Interviewer: How does a small protein fit a surface that mixes oily side chains, charges and exposed backbone? Our target is a MaoC family dehydratase from Alphaproteobacteria.

Target sequence: MSEWELIDEDRTRAYADLTDDHNPLHLDNEFARETPLGRTIAHGTVTLAQVMRLLERSLGAEAVARGELRVRFQAPVYVGTRVRAVLQAAEMPDMPLSVAVECEDGRTTLSGTFIPEARS

Starting 66-residue minibinder: MLTKEELKEKVRKALKELNEILDEAYIEGKVPVDVRIVGSEERLLSFLEEESDEPPFSISISVEEN

Here is the predicted structure of the unmutated complex.
């Protein structure tokens, strides 16, 4: 599993620059306050990136590229929240692995399964 | 064959499109959103936060929502 990571304004701004996604929903508290969410949220793919980094650190980038990741985005991450990616190791190398991103308050924002490519 | 820069641009565009879908879903409370990311020998999912010494190869990123 990863360490707890704070998704603060600085990190969200850096991600906006990296992805060229400057939607004010992620960056502007005044704008976000007028939405049903009420607060700025991280870009949805921030949690996907955390999972991919954990997978690549655990399995190597080539194995991740050859496999299939299925994820379910279940809830936004509000800016200022600590989150952590988790991975359950499989008992066998070619069995699916469970992944998730948890918020510090116990909610799961992303869940999924990584399916390795079966090697001949 | 894509250059490394062309590949990064494709990944950036795909992430932005997925983020737009997620933004709308979260605002309207239309969750969960299911996404499948598929790689192959001619496809590689690469995230901007991670770099490797990859040889040149074809990459295609698809996001499916059903």

Designer: The binder lays its first helix against the target and pairs a strand with a target strand. All structures and binding effects here are computed, with none measured experimentally.

Interviewer: The first round mutates that starting template with L15V and N19D. Both original residues touch target Thr45, and Asn19 hydrogen-bonds to it and the Gly44 backbone. What happens?

Designer: Computed binding holds about level, so the template stays. Asp19 keeps those bonds but sits near target Asp21, while Val15 adds target Thr19. Gains may offset the charge repulsion.

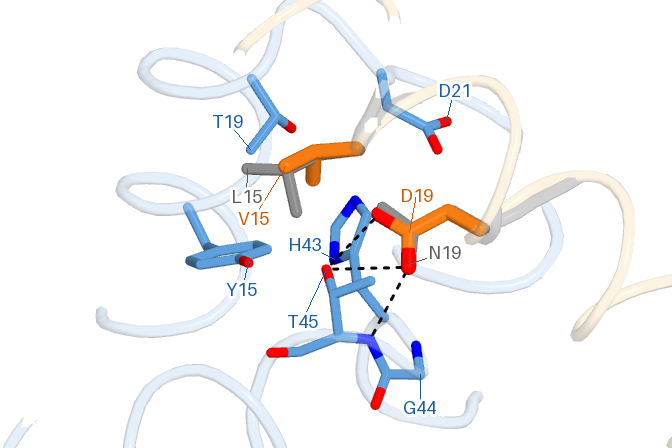
L15V and N19D near target Thr19, Asp21 and Thr45, with old side chains gray, new ones orange and target residues blue. Dashes in these pictures mark polar contacts in a single prediction; the text goes by what most predictions agree on, which may be fewer bonds.

Interviewer: And D23N with E42T? Asp23 touches target Leu25 and His26, near Asp21; Glu42 has no regular partner.

Designer: Computed binding goes up, and both mutations enter the template. Asn23 keeps the contacts without facing one acid with another, and Thr42 meets target Val64. Either could help.

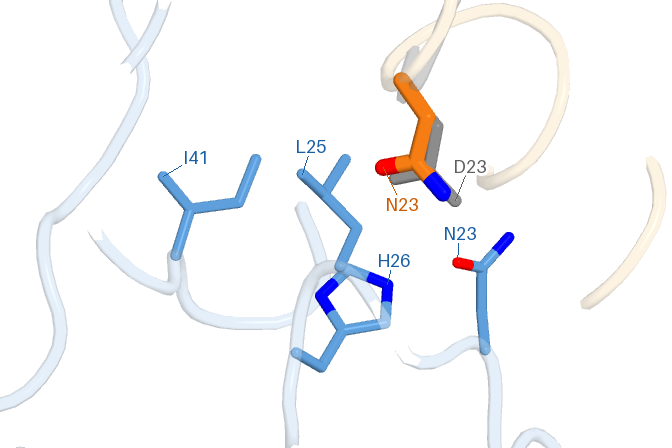
D23N beside target Leu25 and His26.

Interviewer: Next are R36E and L45R. Arg36 forms a salt bridge with target Glu68, near Arg70; Leu45 rests on target Ala49.

Designer: By the model, this is less likely to bind. Glu36 pairs with Arg70 but faces acidic Glu68, and Arg45 finds no lasting partner. Repulsion and lost packing may both contribute.

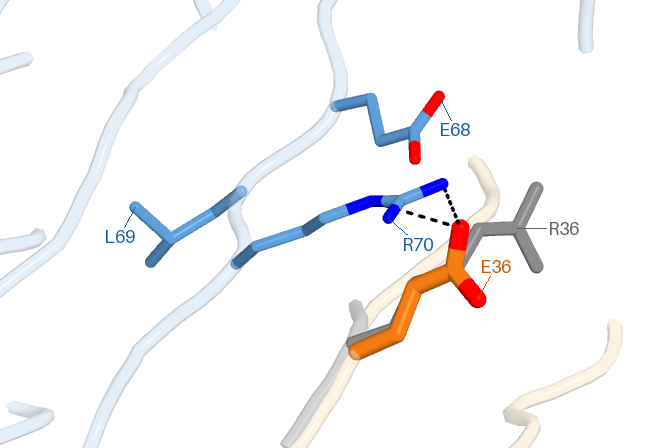
R36E beside target Glu68 and Arg70.

Interviewer: What about E41L, L45R and E49T? Glu41 grazes target Met52, Leu45 meets Ala49, and binder Glu49 contacts target Leu18 and Arg53.

Designer: Computed binding rises, making this the template. Leu41 nestles against target Met52, Val64 and Leu69, while Arg45 now lies along the target helix and pairs with Glu56. Together they probably outweigh the lost Glu49 salt bridge.

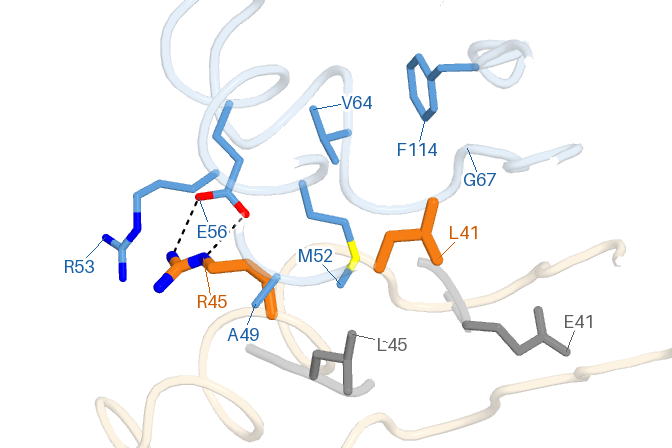
E41L and L45R near target Met52, Glu56 and Val64.

Interviewer: Now P32Y, R36M and L41I. Pro32 touches target Arg72 and Gln74, Arg36 pairs with Glu68, and Leu41 occupies that oily patch.

Designer: Computed binding falls sharply. Tyr32 loses Gln74, Met36 cannot form a salt bridge, and Ile41 trades target Val64 and Leu69 for Leu48. Their effects cannot be separated.

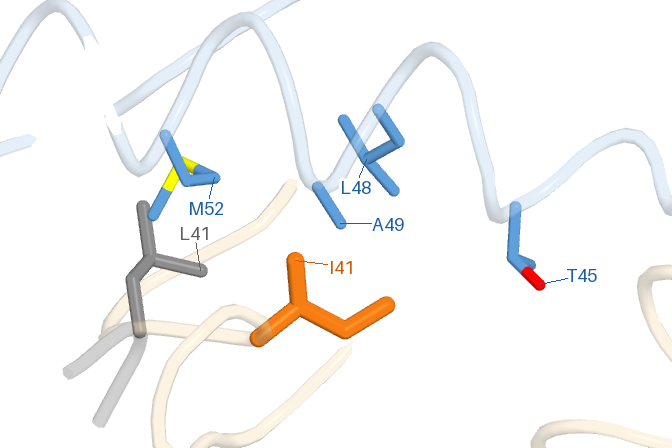
L41I near target Leu48 and Met52, with the old binder laid onto the new pose.

Interviewer: How do L41P and R45Q fare? Both template residues cover target Met52, and Arg45 pairs with Glu56.

Designer: The model makes binding less likely. Pro41 retains only Met52, and Gln45 touches target Tyr15 and Ala49. Reduced packing and the missing salt bridge are plausible causes.

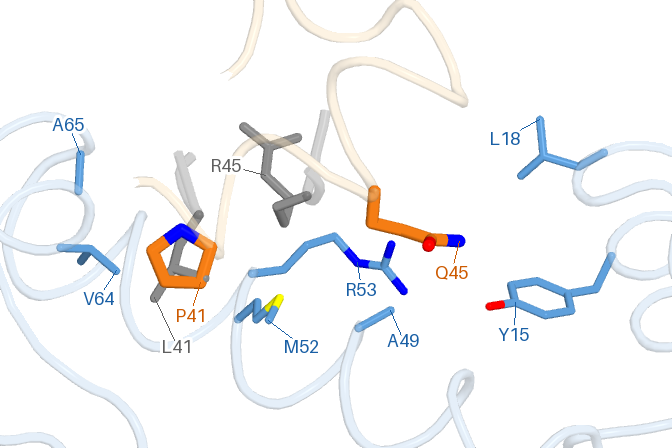
L41P and R45Q near target Tyr15, Ala49 and Met52.

Interviewer: Then Y26H and E50I? Tyr26 lies against target Leu37, Ala75 and Pro76, hydrogen-bonding to the Ala75 backbone. Glu50 touches target Leu18.

Designer: Computed binding goes down. The shorter histidine keeps those neighbors but loses the bond, perhaps for lack of reach. Ile50 shifts to target Ala14.

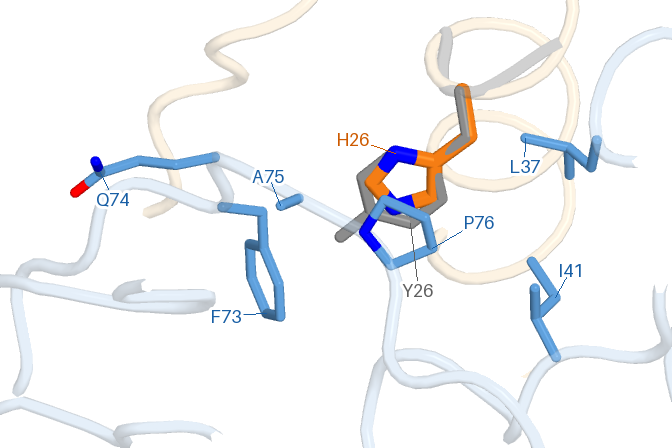
Y26H among target Leu37, Ala75 and Pro76.

Interviewer: This round has K16A, I37V and E51R. Lys16 contacts target Asp20 and Asp21, Ile37 touches target Leu48, and Glu51 pairs with Arg53.

Designer: Predicted binding drops. Ala16 only brushes Asp21, Val37 keeps its backbone bond but loses Leu48, and Arg51 has no stable partner. Each loss could matter.

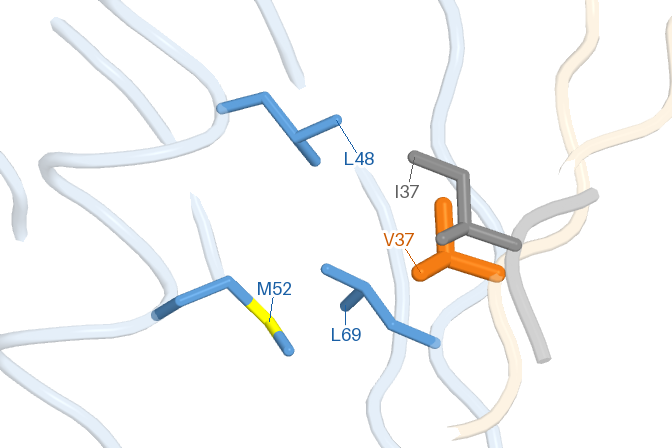
I37V near target Leu48, Met52 and Leu69.

Interviewer: What of L15S and R36S, where Leu15 covers target Thr45 and Arg36 pairs with Glu68?

Designer: That design is far less likely to bind, by the model. Ser15 hydrogen-bonds to Thr45, while Ser36 scarcely reaches the target. The new bond apparently cannot replace the lost packing and salt bridge.

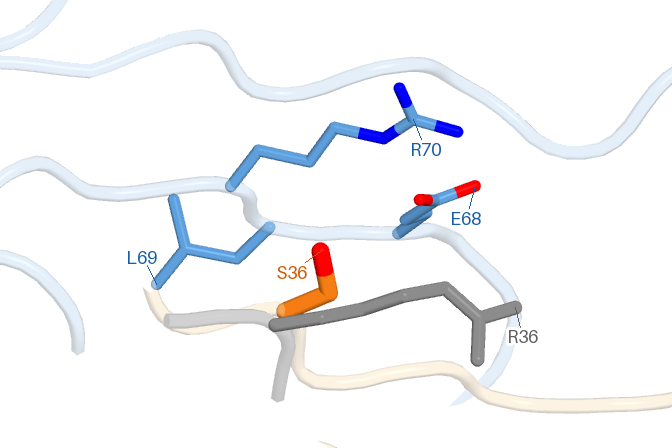
R36S beside target Glu68, Leu69 and Arg70.

Interviewer: Consider K16R, L22Y and R45F. Lys16 bonds to the target's Asp20 backbone, Leu22 sits on Gly44 and Phe73, and Arg45 pairs with Glu56.

Designer: Computed binding goes down steeply. Arg16 gains a salt bridge to Asp20, but Phe45 leaves Glu56 for target Tyr15 and Leu18. Tyr22 keeps the same neighbors, though its bulk may fit poorly.

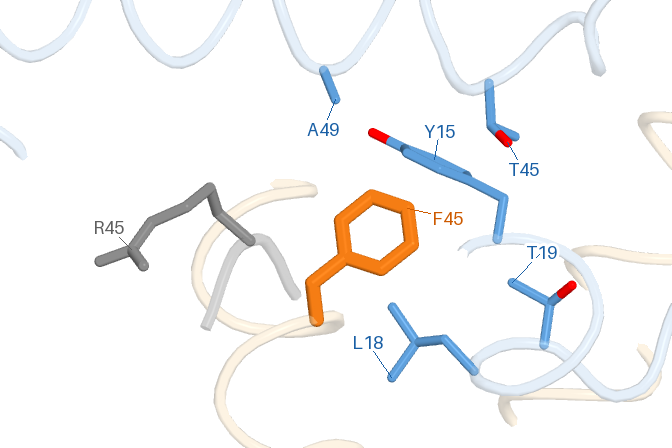
R45F near target Tyr15, Leu18 and Ala49, with the old binder laid onto the new pose.

Interviewer: And N23D with R36E? Binder Asn23 bonds to target His26, and Arg36 pairs with Glu68.

Designer: Binding becomes less likely in the model. The His26 bond survives and Glu36 pairs with target Arg70, but the new acids sit near target Asp21 and Glu68, suggesting repulsion.

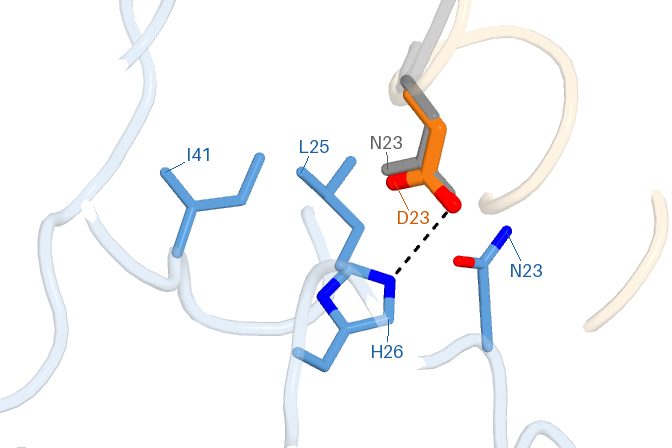
N23D beside target Leu25 and His26.

Interviewer: Next come N19D and R45Q. In this template Asn19 bonds to target Asp21, His26 and Gly44, while Arg45 pairs with Glu56.

Designer: Computed binding declines. Asp19 loses the Asp21 bond and faces its charge; Gln45 touches target Met52 and Arg53 without a salt bridge. N19D was tolerated earlier, so the glutamine may matter more, although the template differed.

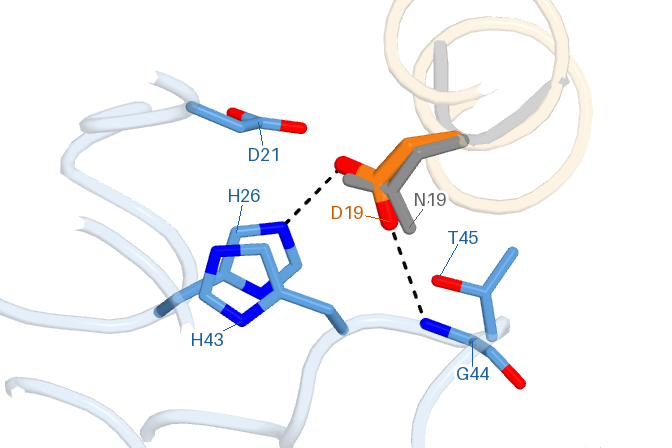
N19D among target Asp21, His26 and Gly44.

Interviewer: What about D34E and E51Y? The original acids pair with target Arg72 and Arg53, respectively.

Designer: They bring computed binding down. Glu34 keeps its salt bridge, while Tyr51 gives up its own and meets target Leu18. That loss, or reduced packing by the first helix, may be responsible.

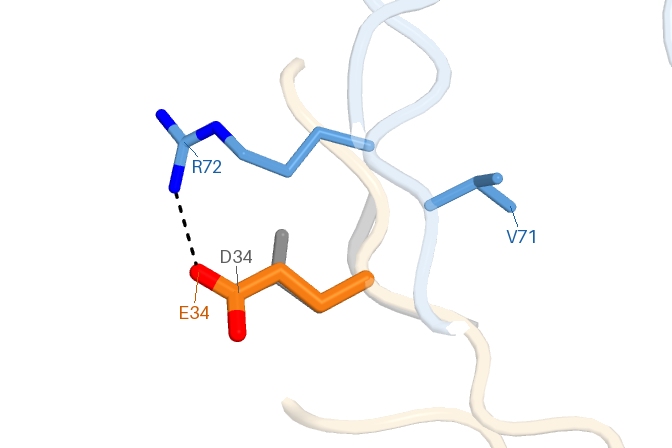
D34E beside target Val71 and Arg72.

Interviewer: Now Y26F, L41Q and R45Y, at positions holding the target's Ala75 backbone, Met52 patch and Glu56.

Designer: The model rates this less likely to bind. Phe26 lacks the bonding hydroxyl, and polar Gln41 hardly meets Met52. Tyr45 bonds to target Tyr15 and Thr45, seemingly too little compensation.

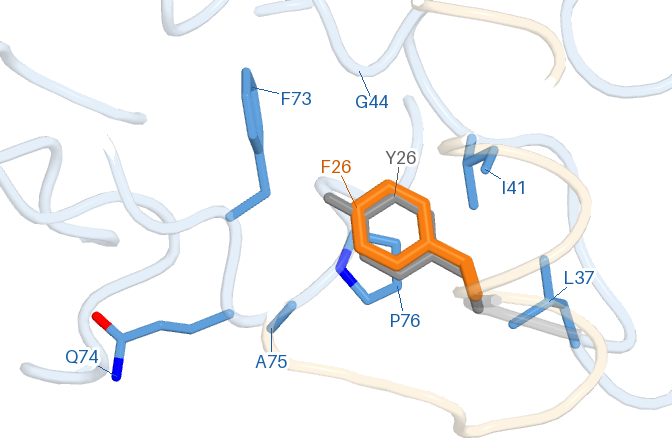
Y26F near target Leu37, Ala75 and Pro76.

Interviewer: And L18F with F47Y? Binder Leu18 touches target Thr45 and Phe73; Phe47 skims the target's own Leu18.

Designer: Computed binding goes down. Phe18 keeps both partners, and Tyr47 has no consistent one. Other first-helix contacts disappear, so the larger ring at 18 may disturb how that helix sits.

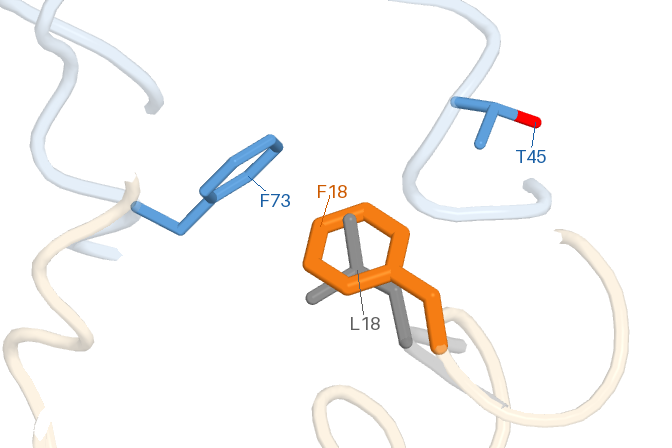
L18F against target Thr45 and Phe73.

Interviewer: How about E20S and S40E? Glu20 has no regular partner, and Ser40 just brushes target Ala65.

Designer: This is more likely to bind, by the model, and becomes the template. Glu40 rests against target Arg66, and binder Gly39 gains a backbone bond to Gly67, possibly extending the strand pairing. Ser20 remains unengaged, so contacts cannot explain any contribution from it.

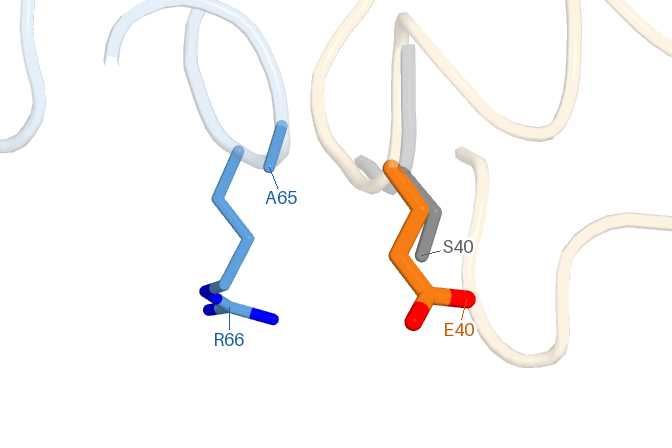
S40E beside target Ala65 and Arg66.

Interviewer: Then R36E and F47M? Arg36 still pairs with target Glu68, and Phe47 grazes target Leu18.

Designer: Computed binding drops a long way. Glu36 pairs with target Arg70, Met47 finds no partner, and binder Gly39 and Leu41 lose backbone bonds. Repulsion from Glu68 may loosen this stretch.

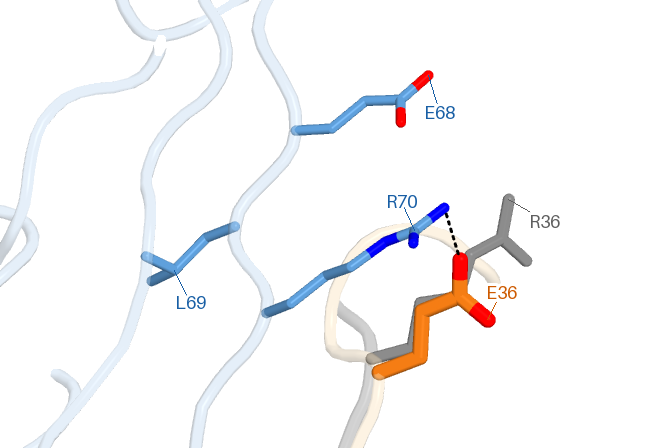
R36E near target Glu68, Leu69 and Arg70.

Interviewer: And R12L with R36E? Arg12 bonds to the target's Leu18 backbone and touches Thr19, while Arg36 has its Glu68 salt bridge.

Designer: Modelled binding falls, leaving the template unchanged. Leu12 keeps Thr19 but loses the bond, and Glu36 again pairs with target Arg70. Every round with R36E fares worse, which implicates it, though it never appears alone.

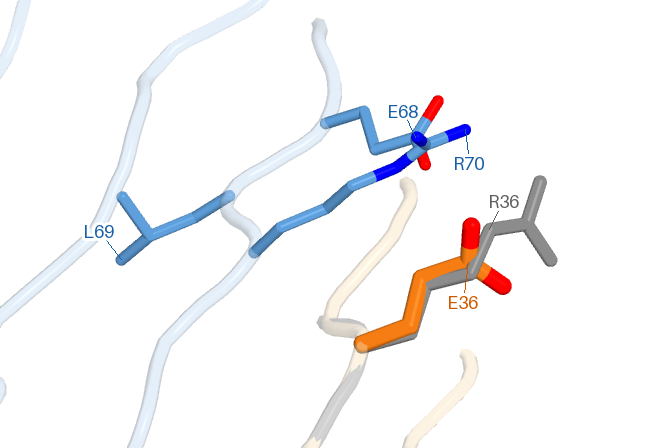
R36E alongside target Glu68 and Arg70.

Interviewer: Which design is best overall?

Designer: The one carrying E20S, D23N, S40E, E41L, E42T, L45R and E49T. Its computed binding is far above that of the start, and its interface is confidently predicted.

Final sequence: MLTKEELKEKVRKALKELNSILNEAYIEGKVPVDVRIVGELTRLRSFLTEESDEPPFSISISVEEN

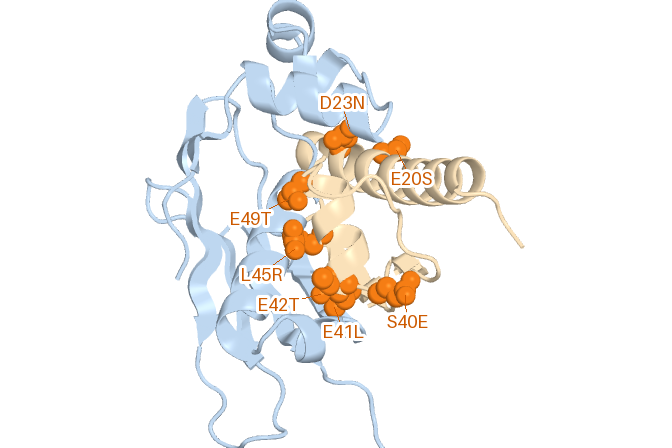
The final complex, with the target pale blue, the binder pale orange and side chains that differ from the start as orange spheres.

Interviewer: So what does this target want?

Designer: The mutations come in groups, so individual preferences are inferences. On the binder's first helix, the predictions favor leucines at 15, 18 and 22 over target Thr45 and Phe73, and neutral hydrogen-bonding side chains near target Asp21, at 23 and less clearly at 19. They also favor Arg12, Lys16 and a Tyr26 whose hydroxyl can reach the target backbone.

Along the binder's strand, they favor backbone pairing through 33, 35 and 37 and onward to Gly39, with Asp34 and Arg36 opposite target Arg72 and Glu68. Beyond it, they favor Leu41 on target Met52, and Arg45 and Glu51 paired with target Glu56 and Arg53. They argue against acids at 23 or 36, aromatic rings at 18 or 22, and shortening side chains that supply packing or salt bridges.